# A nanobody against a DUF1330 domain-containing protein

## The site and the starting contacts

A surface made largely of alanines and prolines offers a binder few long side chains to grip and few charges to pair with. That is the problem at this site on the DUF1330 domain-containing protein of Noviherbaspirillum pedocola, where helices and loops surround a tryptophan, with some polar residues nearby. Every effect on binding reported here comes from computation rather than experiment, as does every structure.

Target sequence: MPNAYVVGKISVKDERKWVEYRNQVPATIAPWGGEVVFRGKKASDFAKENPYTDIVVIRFPSIEAAKAWEASPAYQSIIPLRQEAAEVMLTAYQA

Starting nanobody sequence: QVQLVESGGGLVQAGGSLRLSCAASGRNFIVLQSGWFRQAPGKERDIVAAIEMNAPSTYYADSVKGRFTISRDNAKNTVYLQMNSLKPEDTAVYYCNAASWDIRLKRFEISWGQGTQVTVSS

Numbering runs sequentially along each chain and follows no antibody scheme. At the start, binder Q33, I47, A50, E52 and Y59 gather around target W32, while binder Q33, F37, A99 and I110 meet target P31. CDR3 reaches target Q24, A74 and I78. Each round makes one change to the baseline, meaning the best design so far, and is compared with it.

## CDR2 and CDR1 around target W32 and P31

Round 1 makes the change Y59K in CDR2, and the modelled interface deteriorates sharply. The tyrosine packs against target W32, E64 and A65 and hydrogen-bonds to target S62, whereas the lysine variant has no reliable placement on the target. Lysine could in principle pair with target E64, but that apparently cannot replace a broad ring tipped with a hydroxyl.

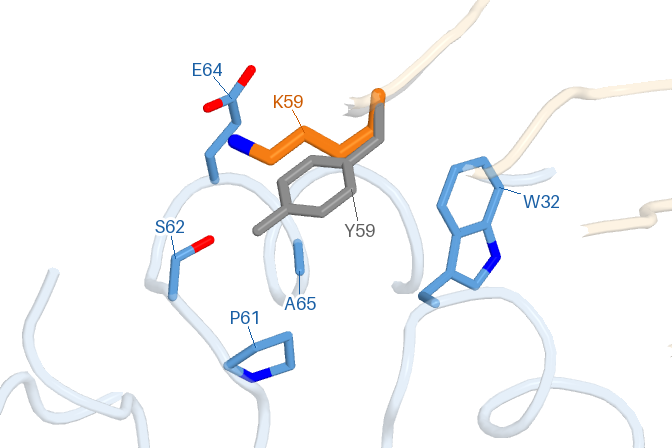
Y59K is overlaid on the earlier pose, with the old side chain in gray, the new one in orange, and target W32, P61, S62, E64 and A65 in blue. These views use one predicted model apiece and draw its polar contacts as dashes; only those that persist from model to model count as bonds in the text.

With A50V in round 2, also in CDR2, the modelled interface deteriorates greatly. The alanine's methyl group rests on target W32, and with valine no convincing complex is predicted. The likely reason is that the indole leaves too little room for a branched side chain. Alanine stays.

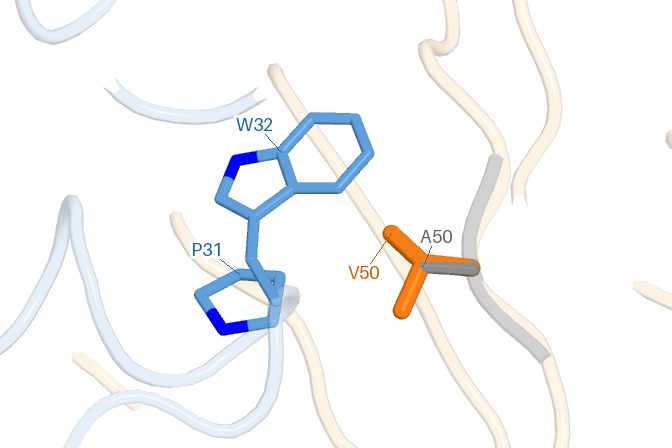
A50V is overlaid on the earlier pose beside target P31 and W32.

Round 3 introduces E52D, and the modelled interface improves substantially. Like glutamate, aspartate packs on target W32 and P73, so the new contacts lie elsewhere: binder Q33 hydrogen-bonds to the backbone of target T28, binder A55 meets target P73, and binder F108 meets target T28. Shortening this CDR2 side chain by one methylene while keeping its carboxylate may let the surrounding loops settle closer. D52 enters the baseline.

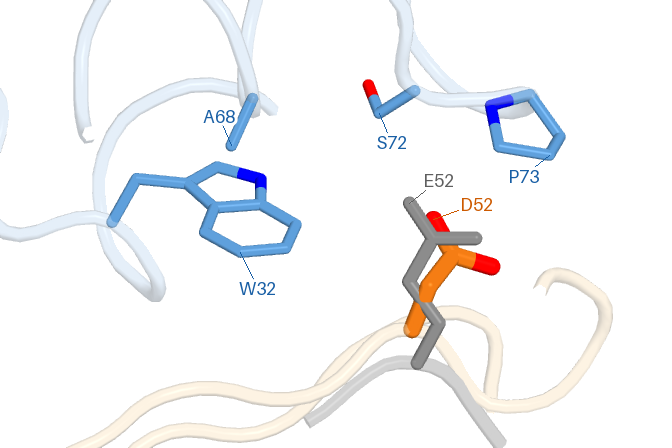
E52D is shown with target W32, A68, S72 and P73.

S34A, the CDR1 change of round 4, makes the modelled interface deteriorate severely. The serine only grazes target P31, yet the alanine variant cannot be positioned with confidence. So faint a contact does not explain the loss, though the hydroxyl may help hold the binder's own structure.

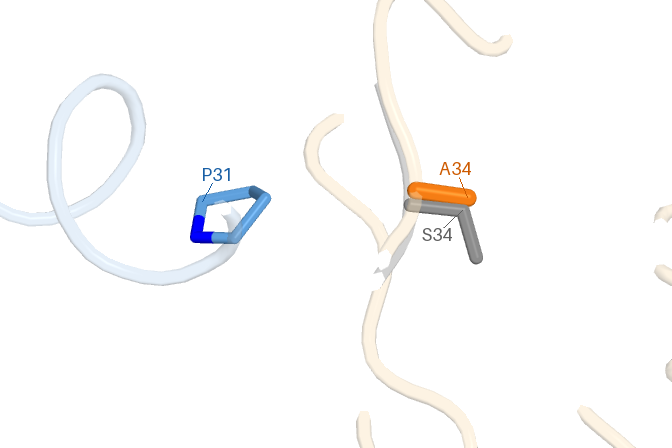
S34A is shown near target P31.

In round 5, D52L brings a large deterioration of the modelled interface. The aspartate's packing on target W32 and P73 gives way to an uncertain binding arrangement. Leucine might seem a natural partner for two rings, but both acidic residues support a complex and this one does not. The position appears to need polarity as well as compactness, and D52 is retained.

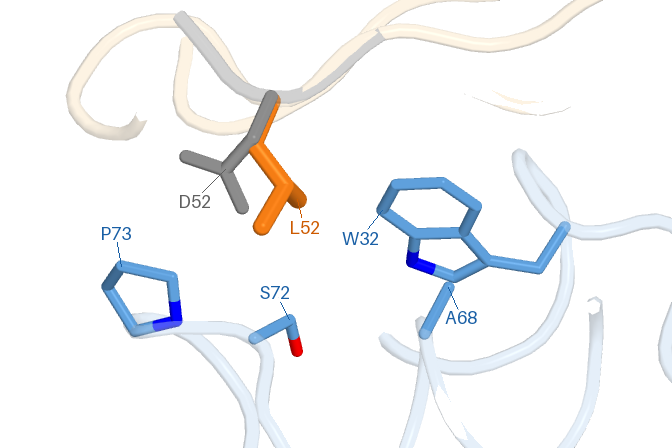
D52L is overlaid on the earlier pose among target W32, A68, S72 and P73.

Round 6 tests Y59R, and the modelled interface deteriorates steeply. In this baseline the tyrosine covers target P61 as well as W32, E64 and A65, and still bonds to target S62. Arginine yields no dependable pose. Although its guanidinium group is flat, a flexible, charged side chain seems a poor substitute for the ring, as with lysine.

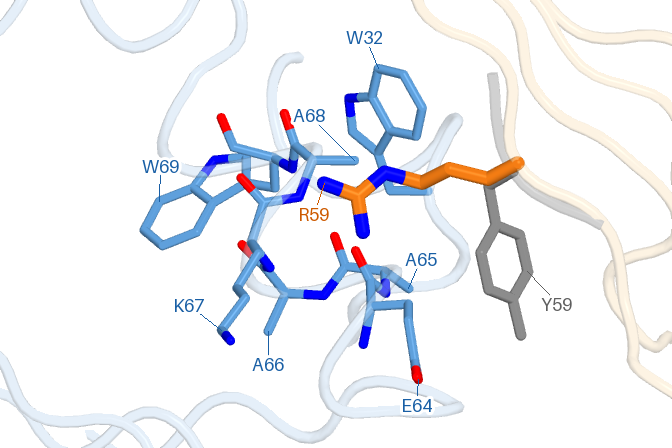
Y59R is overlaid on the earlier pose beside target W32 and the stretch from E64 to W69.

After G35A in round 7, the modelled interface deteriorates markedly. This CDR1 glycine lies just within reach of target P31. With alanine, the binder adopts a different pose and the position makes no consistent contact with the target. Even one methyl group may crowd the original fit or disturb the local backbone.

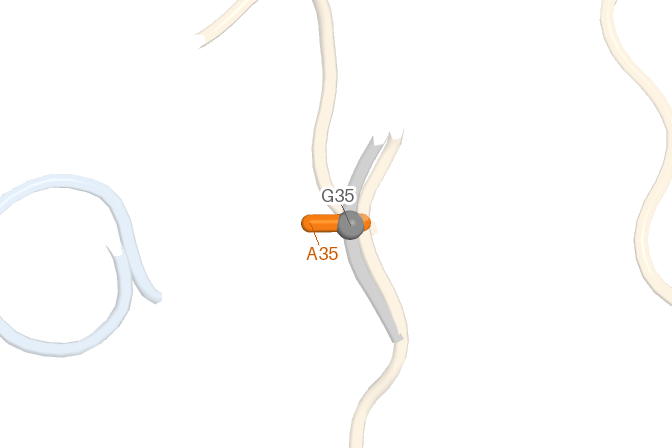
G35A is shown with the old binder laid onto the new pose, with no target residue near enough to draw.

## CDR3 along the helix from target Q24 to A30

Round 8 makes the change I110L, and the modelled interface improves. Isoleucine touches target A27, A30 and P31, while leucine keeps only the two alanines. At the same time, binder N97 gains packing on target P31 and binder A99 on target A27. Moving the branch one carbon farther from the backbone plausibly lets these neighbours approach the target, so a residue can help while touching less itself. L110 is carried forward.

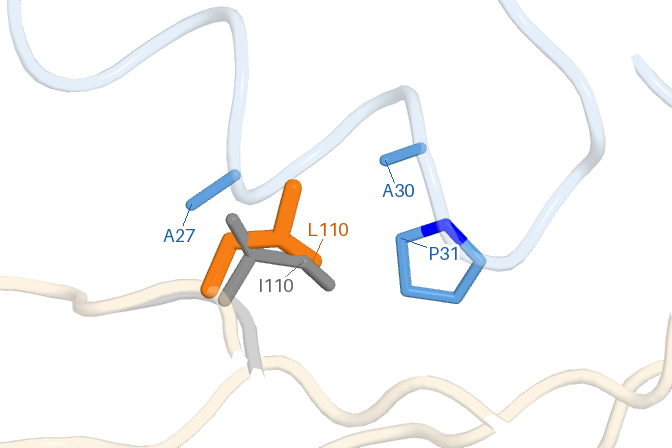
I110L is shown against target A27, A30 and P31.

The modelled interface deteriorates heavily with L110R in round 9. Leucine lies on the methyl groups of target A27 and A30, and the arginine variant finds no credible placement. Those alanines offer nothing to a charge, and the longer side chain probably fits them poorly.

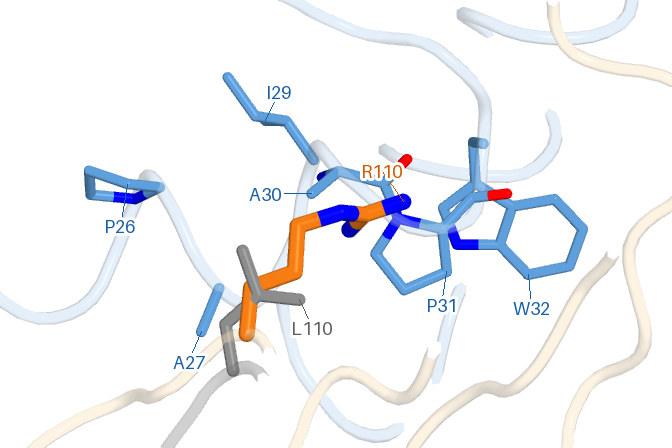
L110R is overlaid on the earlier pose near target P26, A27, I29, A30, P31 and W32.

R107L, in round 10, leaves the modelled interface essentially unchanged. By now the arginine merely brushes target Q24, and leucine does the same. Binder A99 loses its packing on target A27 without an evident cost. The charge at position 107 appears to contribute little, and the baseline keeps R107.

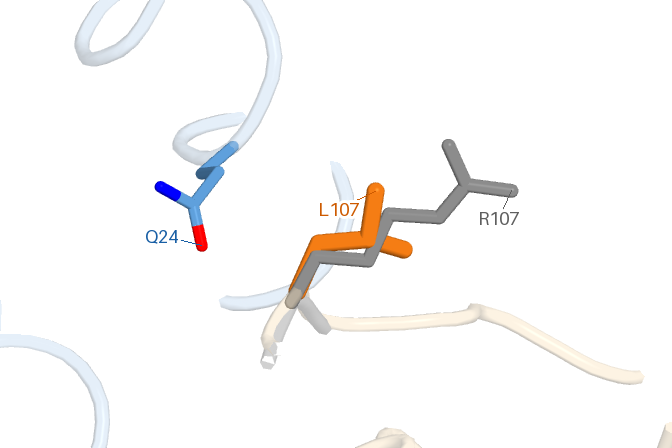
R107L is shown beside target Q24.

Round 11 tries R107Q, and the modelled interface holds about level. Glutamine could hydrogen-bond to another amide, but its contact with target Q24 is as faint as the arginine's. This suggests that the side chain sits at the rim of the interface. The change is not adopted.

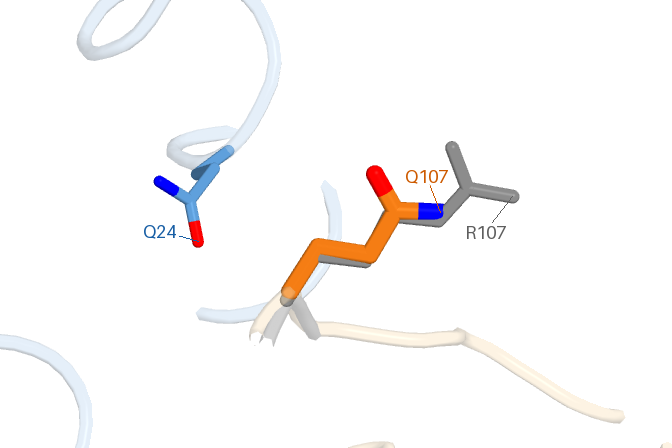
R107Q is shown next to target Q24.

## The flanks near target A68, P73 and Q24

With the CDR2 change S57I in round 12, the modelled interface improves. Serine scarcely reaches target W32 and A68, whereas isoleucine packs on both and extends to target A71. An indole and two methyl groups make a nonpolar patch, which the larger aliphatic side chain presumably covers better than a small hydroxyl-bearing one. I57 joins D52 and L110 in the baseline.

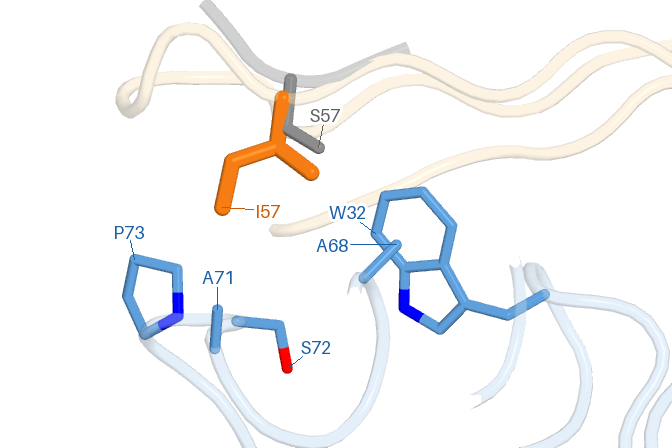
S57I is shown with target W32, A68, A71, S72 and P73.

Round 13 makes R107K, with no appreciable change in the modelled interface. Lysine keeps the positive charge and the same glancing contact with target Q24. Neither basic group seems to have a specific partner here, and arginine remains.

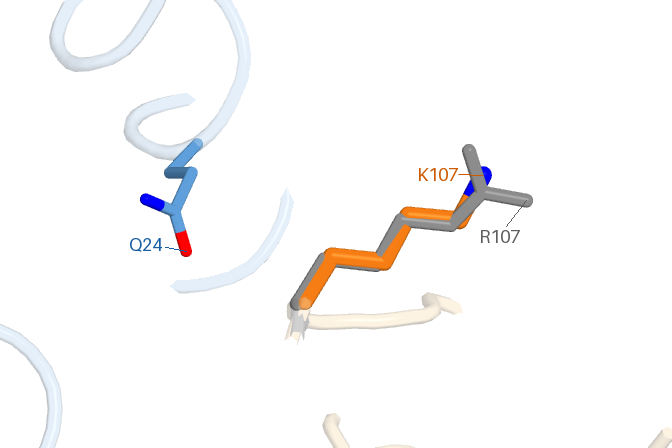
R107K is shown alongside target Q24.

The modelled interface stays much the same with A55K in round 14. Both alanine and lysine pack on target P73 from CDR2. The contact probably uses only the base of the side chain, leaving the lysine's charged end free to face solvent. The baseline retains A55.

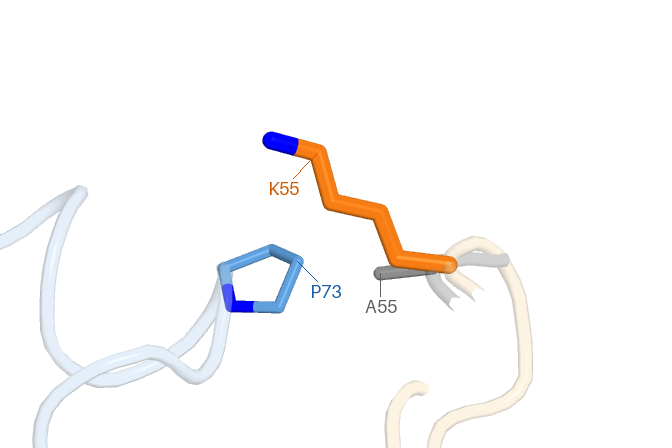
A55K is shown against target P73.

## The three CDRs across the site

Round 15 introduces G35R, and the modelled interface deteriorates drastically. Glycine's slight contact with target P31 is replaced by a complex too uncertain to interpret. Since alanine also fares badly, the likely requirement is the absence of a side chain, whether for space or for backbone freedom.

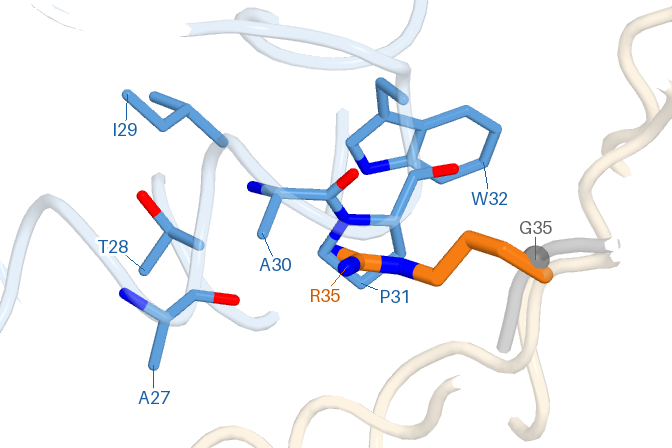
G35R is overlaid on the earlier pose by the target stretch from A27 to W32.

L110W in round 16 causes the modelled interface to deteriorate greatly. Leucine fits against target A27 and A30, but tryptophan gives no trustworthy pose. Hydrophobic character alone is apparently not enough. Read with the isoleucine and arginine results, this points to a space suited to a medium-sized aliphatic group.

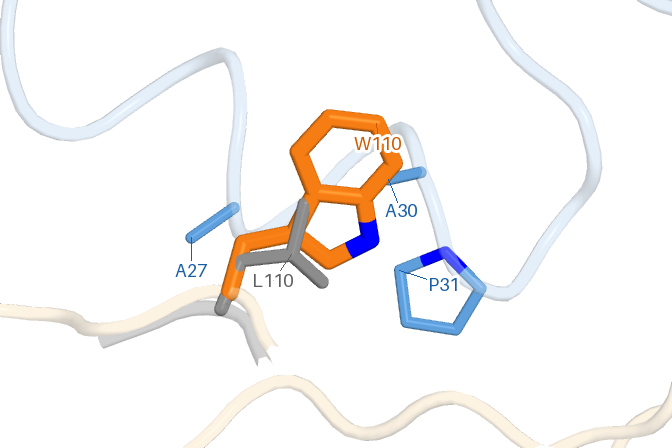
L110W is overlaid on the earlier pose with target A27, A30 and P31.

In round 17, Y59S makes the modelled interface deteriorate sharply. Tyrosine spans target W32, P61, E64 and A65 and bonds to target S62, while the serine variant has no well-defined position on the target. Serine keeps a hydroxyl but lacks the reach and the packing surface. All three replacements remove the aromatic ring, which is probably their shared weakness.

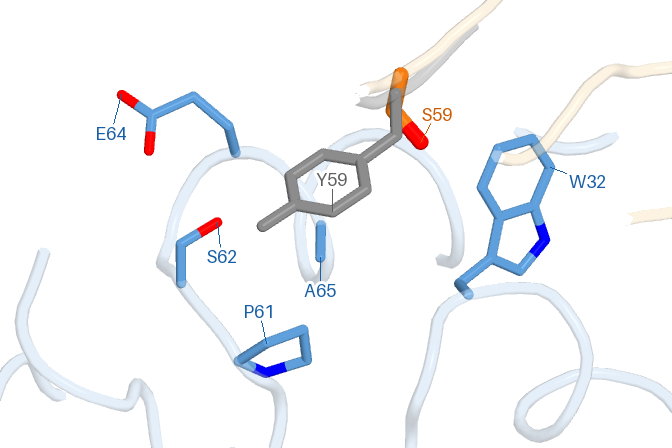
Y59S is overlaid on the earlier pose among target W32, P61, S62, E64 and A65.

Round 18 revisits R107L, now with I57 present, and the modelled interface is again about the same. Arginine and leucine both only skim target Q24. Basic, neutral polar and aliphatic side chains thus appear interchangeable at this edge, and R107 stays.

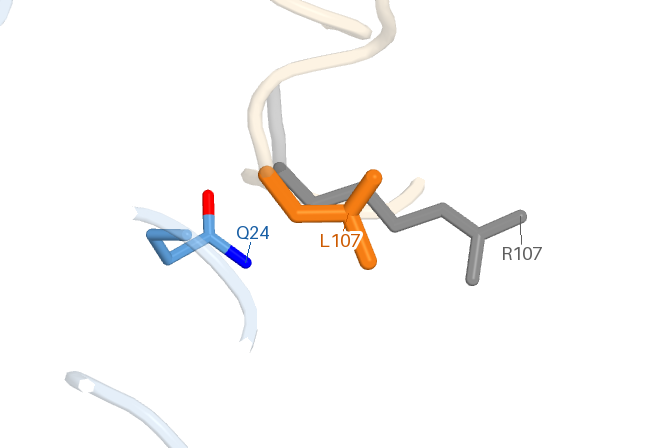
R107L is shown with target Q24.

With the CDR3 change A99I in round 19, the modelled interface deteriorates severely. Isoleucine keeps the alanine's contacts with target A27 and P31 and adds target T28, but its neighbours shift. Binder Q33 trades its hydrogen bond to the backbone of target T28 for one to target S72, binder D52 leaves target W32, and binder N97 leaves target P31. The added bulk seems to wedge the surfaces apart, undoing contacts gained in rounds 3 and 8. A99 is kept.

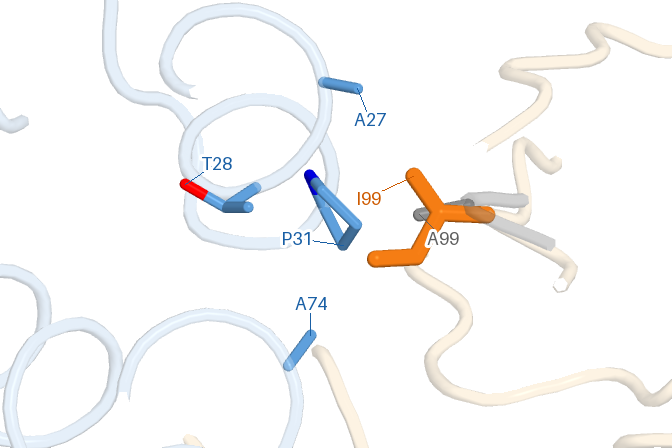
A99I is shown with target A27, T28, P31 and A74.

## The resulting complex

The best design is the baseline established in round 12, carrying E52D, S57I and I110L. Its modelled interface is confidently predicted and greatly improved over the start, with E52D giving the largest step.

Final nanobody sequence: QVQLVESGGGLVQAGGSLRLSCAASGRNFIVLQSGWFRQAPGKERDIVAAIDMNAPITYYADSVKGRFTISRDNAKNTVYLQMNSLKPEDTAVYYCNAASWDIRLKRFELSWGQGTQVTVSS

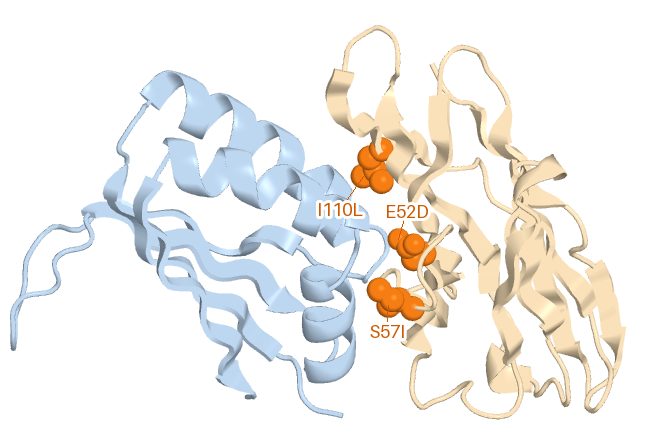
The final complex is shown with the target in pale blue, the binder in pale orange, and the side chains that differ from the start as orange spheres.

## What this target wants from a binder

The predictions favor a close, mostly nonpolar enclosure of target P31 and W32. In CDR2, that means a small A50 against the indole, a short acidic D52 by target W32 and P73, and an aliphatic I57 over target W32, A68 and A71. Binder Y59 supplies broad ring packing and a hydrogen bond to target S62. In CDR3, a small A99 and a medium-sized L110 suit the patch formed by target A27, A30 and P31.

Several other binder residues contribute modelled contacts, although no round varies them. Q33 hydrogen-bonds to target W32 and the backbone of target T28. Framework F37 and I47 cover the target loop from P31 to G33, and framework D62 bonds to the backbone of target M1. N97 packs on target P31, and F108 spans target Q24, T28, A74 and I78.

The predictions disfavor added bulk at binder positions 35, 50 and 99, leucine at 52, loss of the ring at 59, and charged or oversized side chains at 110. They also favor keeping S34 and G35, even though these hardly touch the target. Positions 55 and 107 tolerate the changes tried but gain nothing from them. Overall, the predictions favor side chains sized to cover the nonpolar surface while letting their neighbours stay close to it.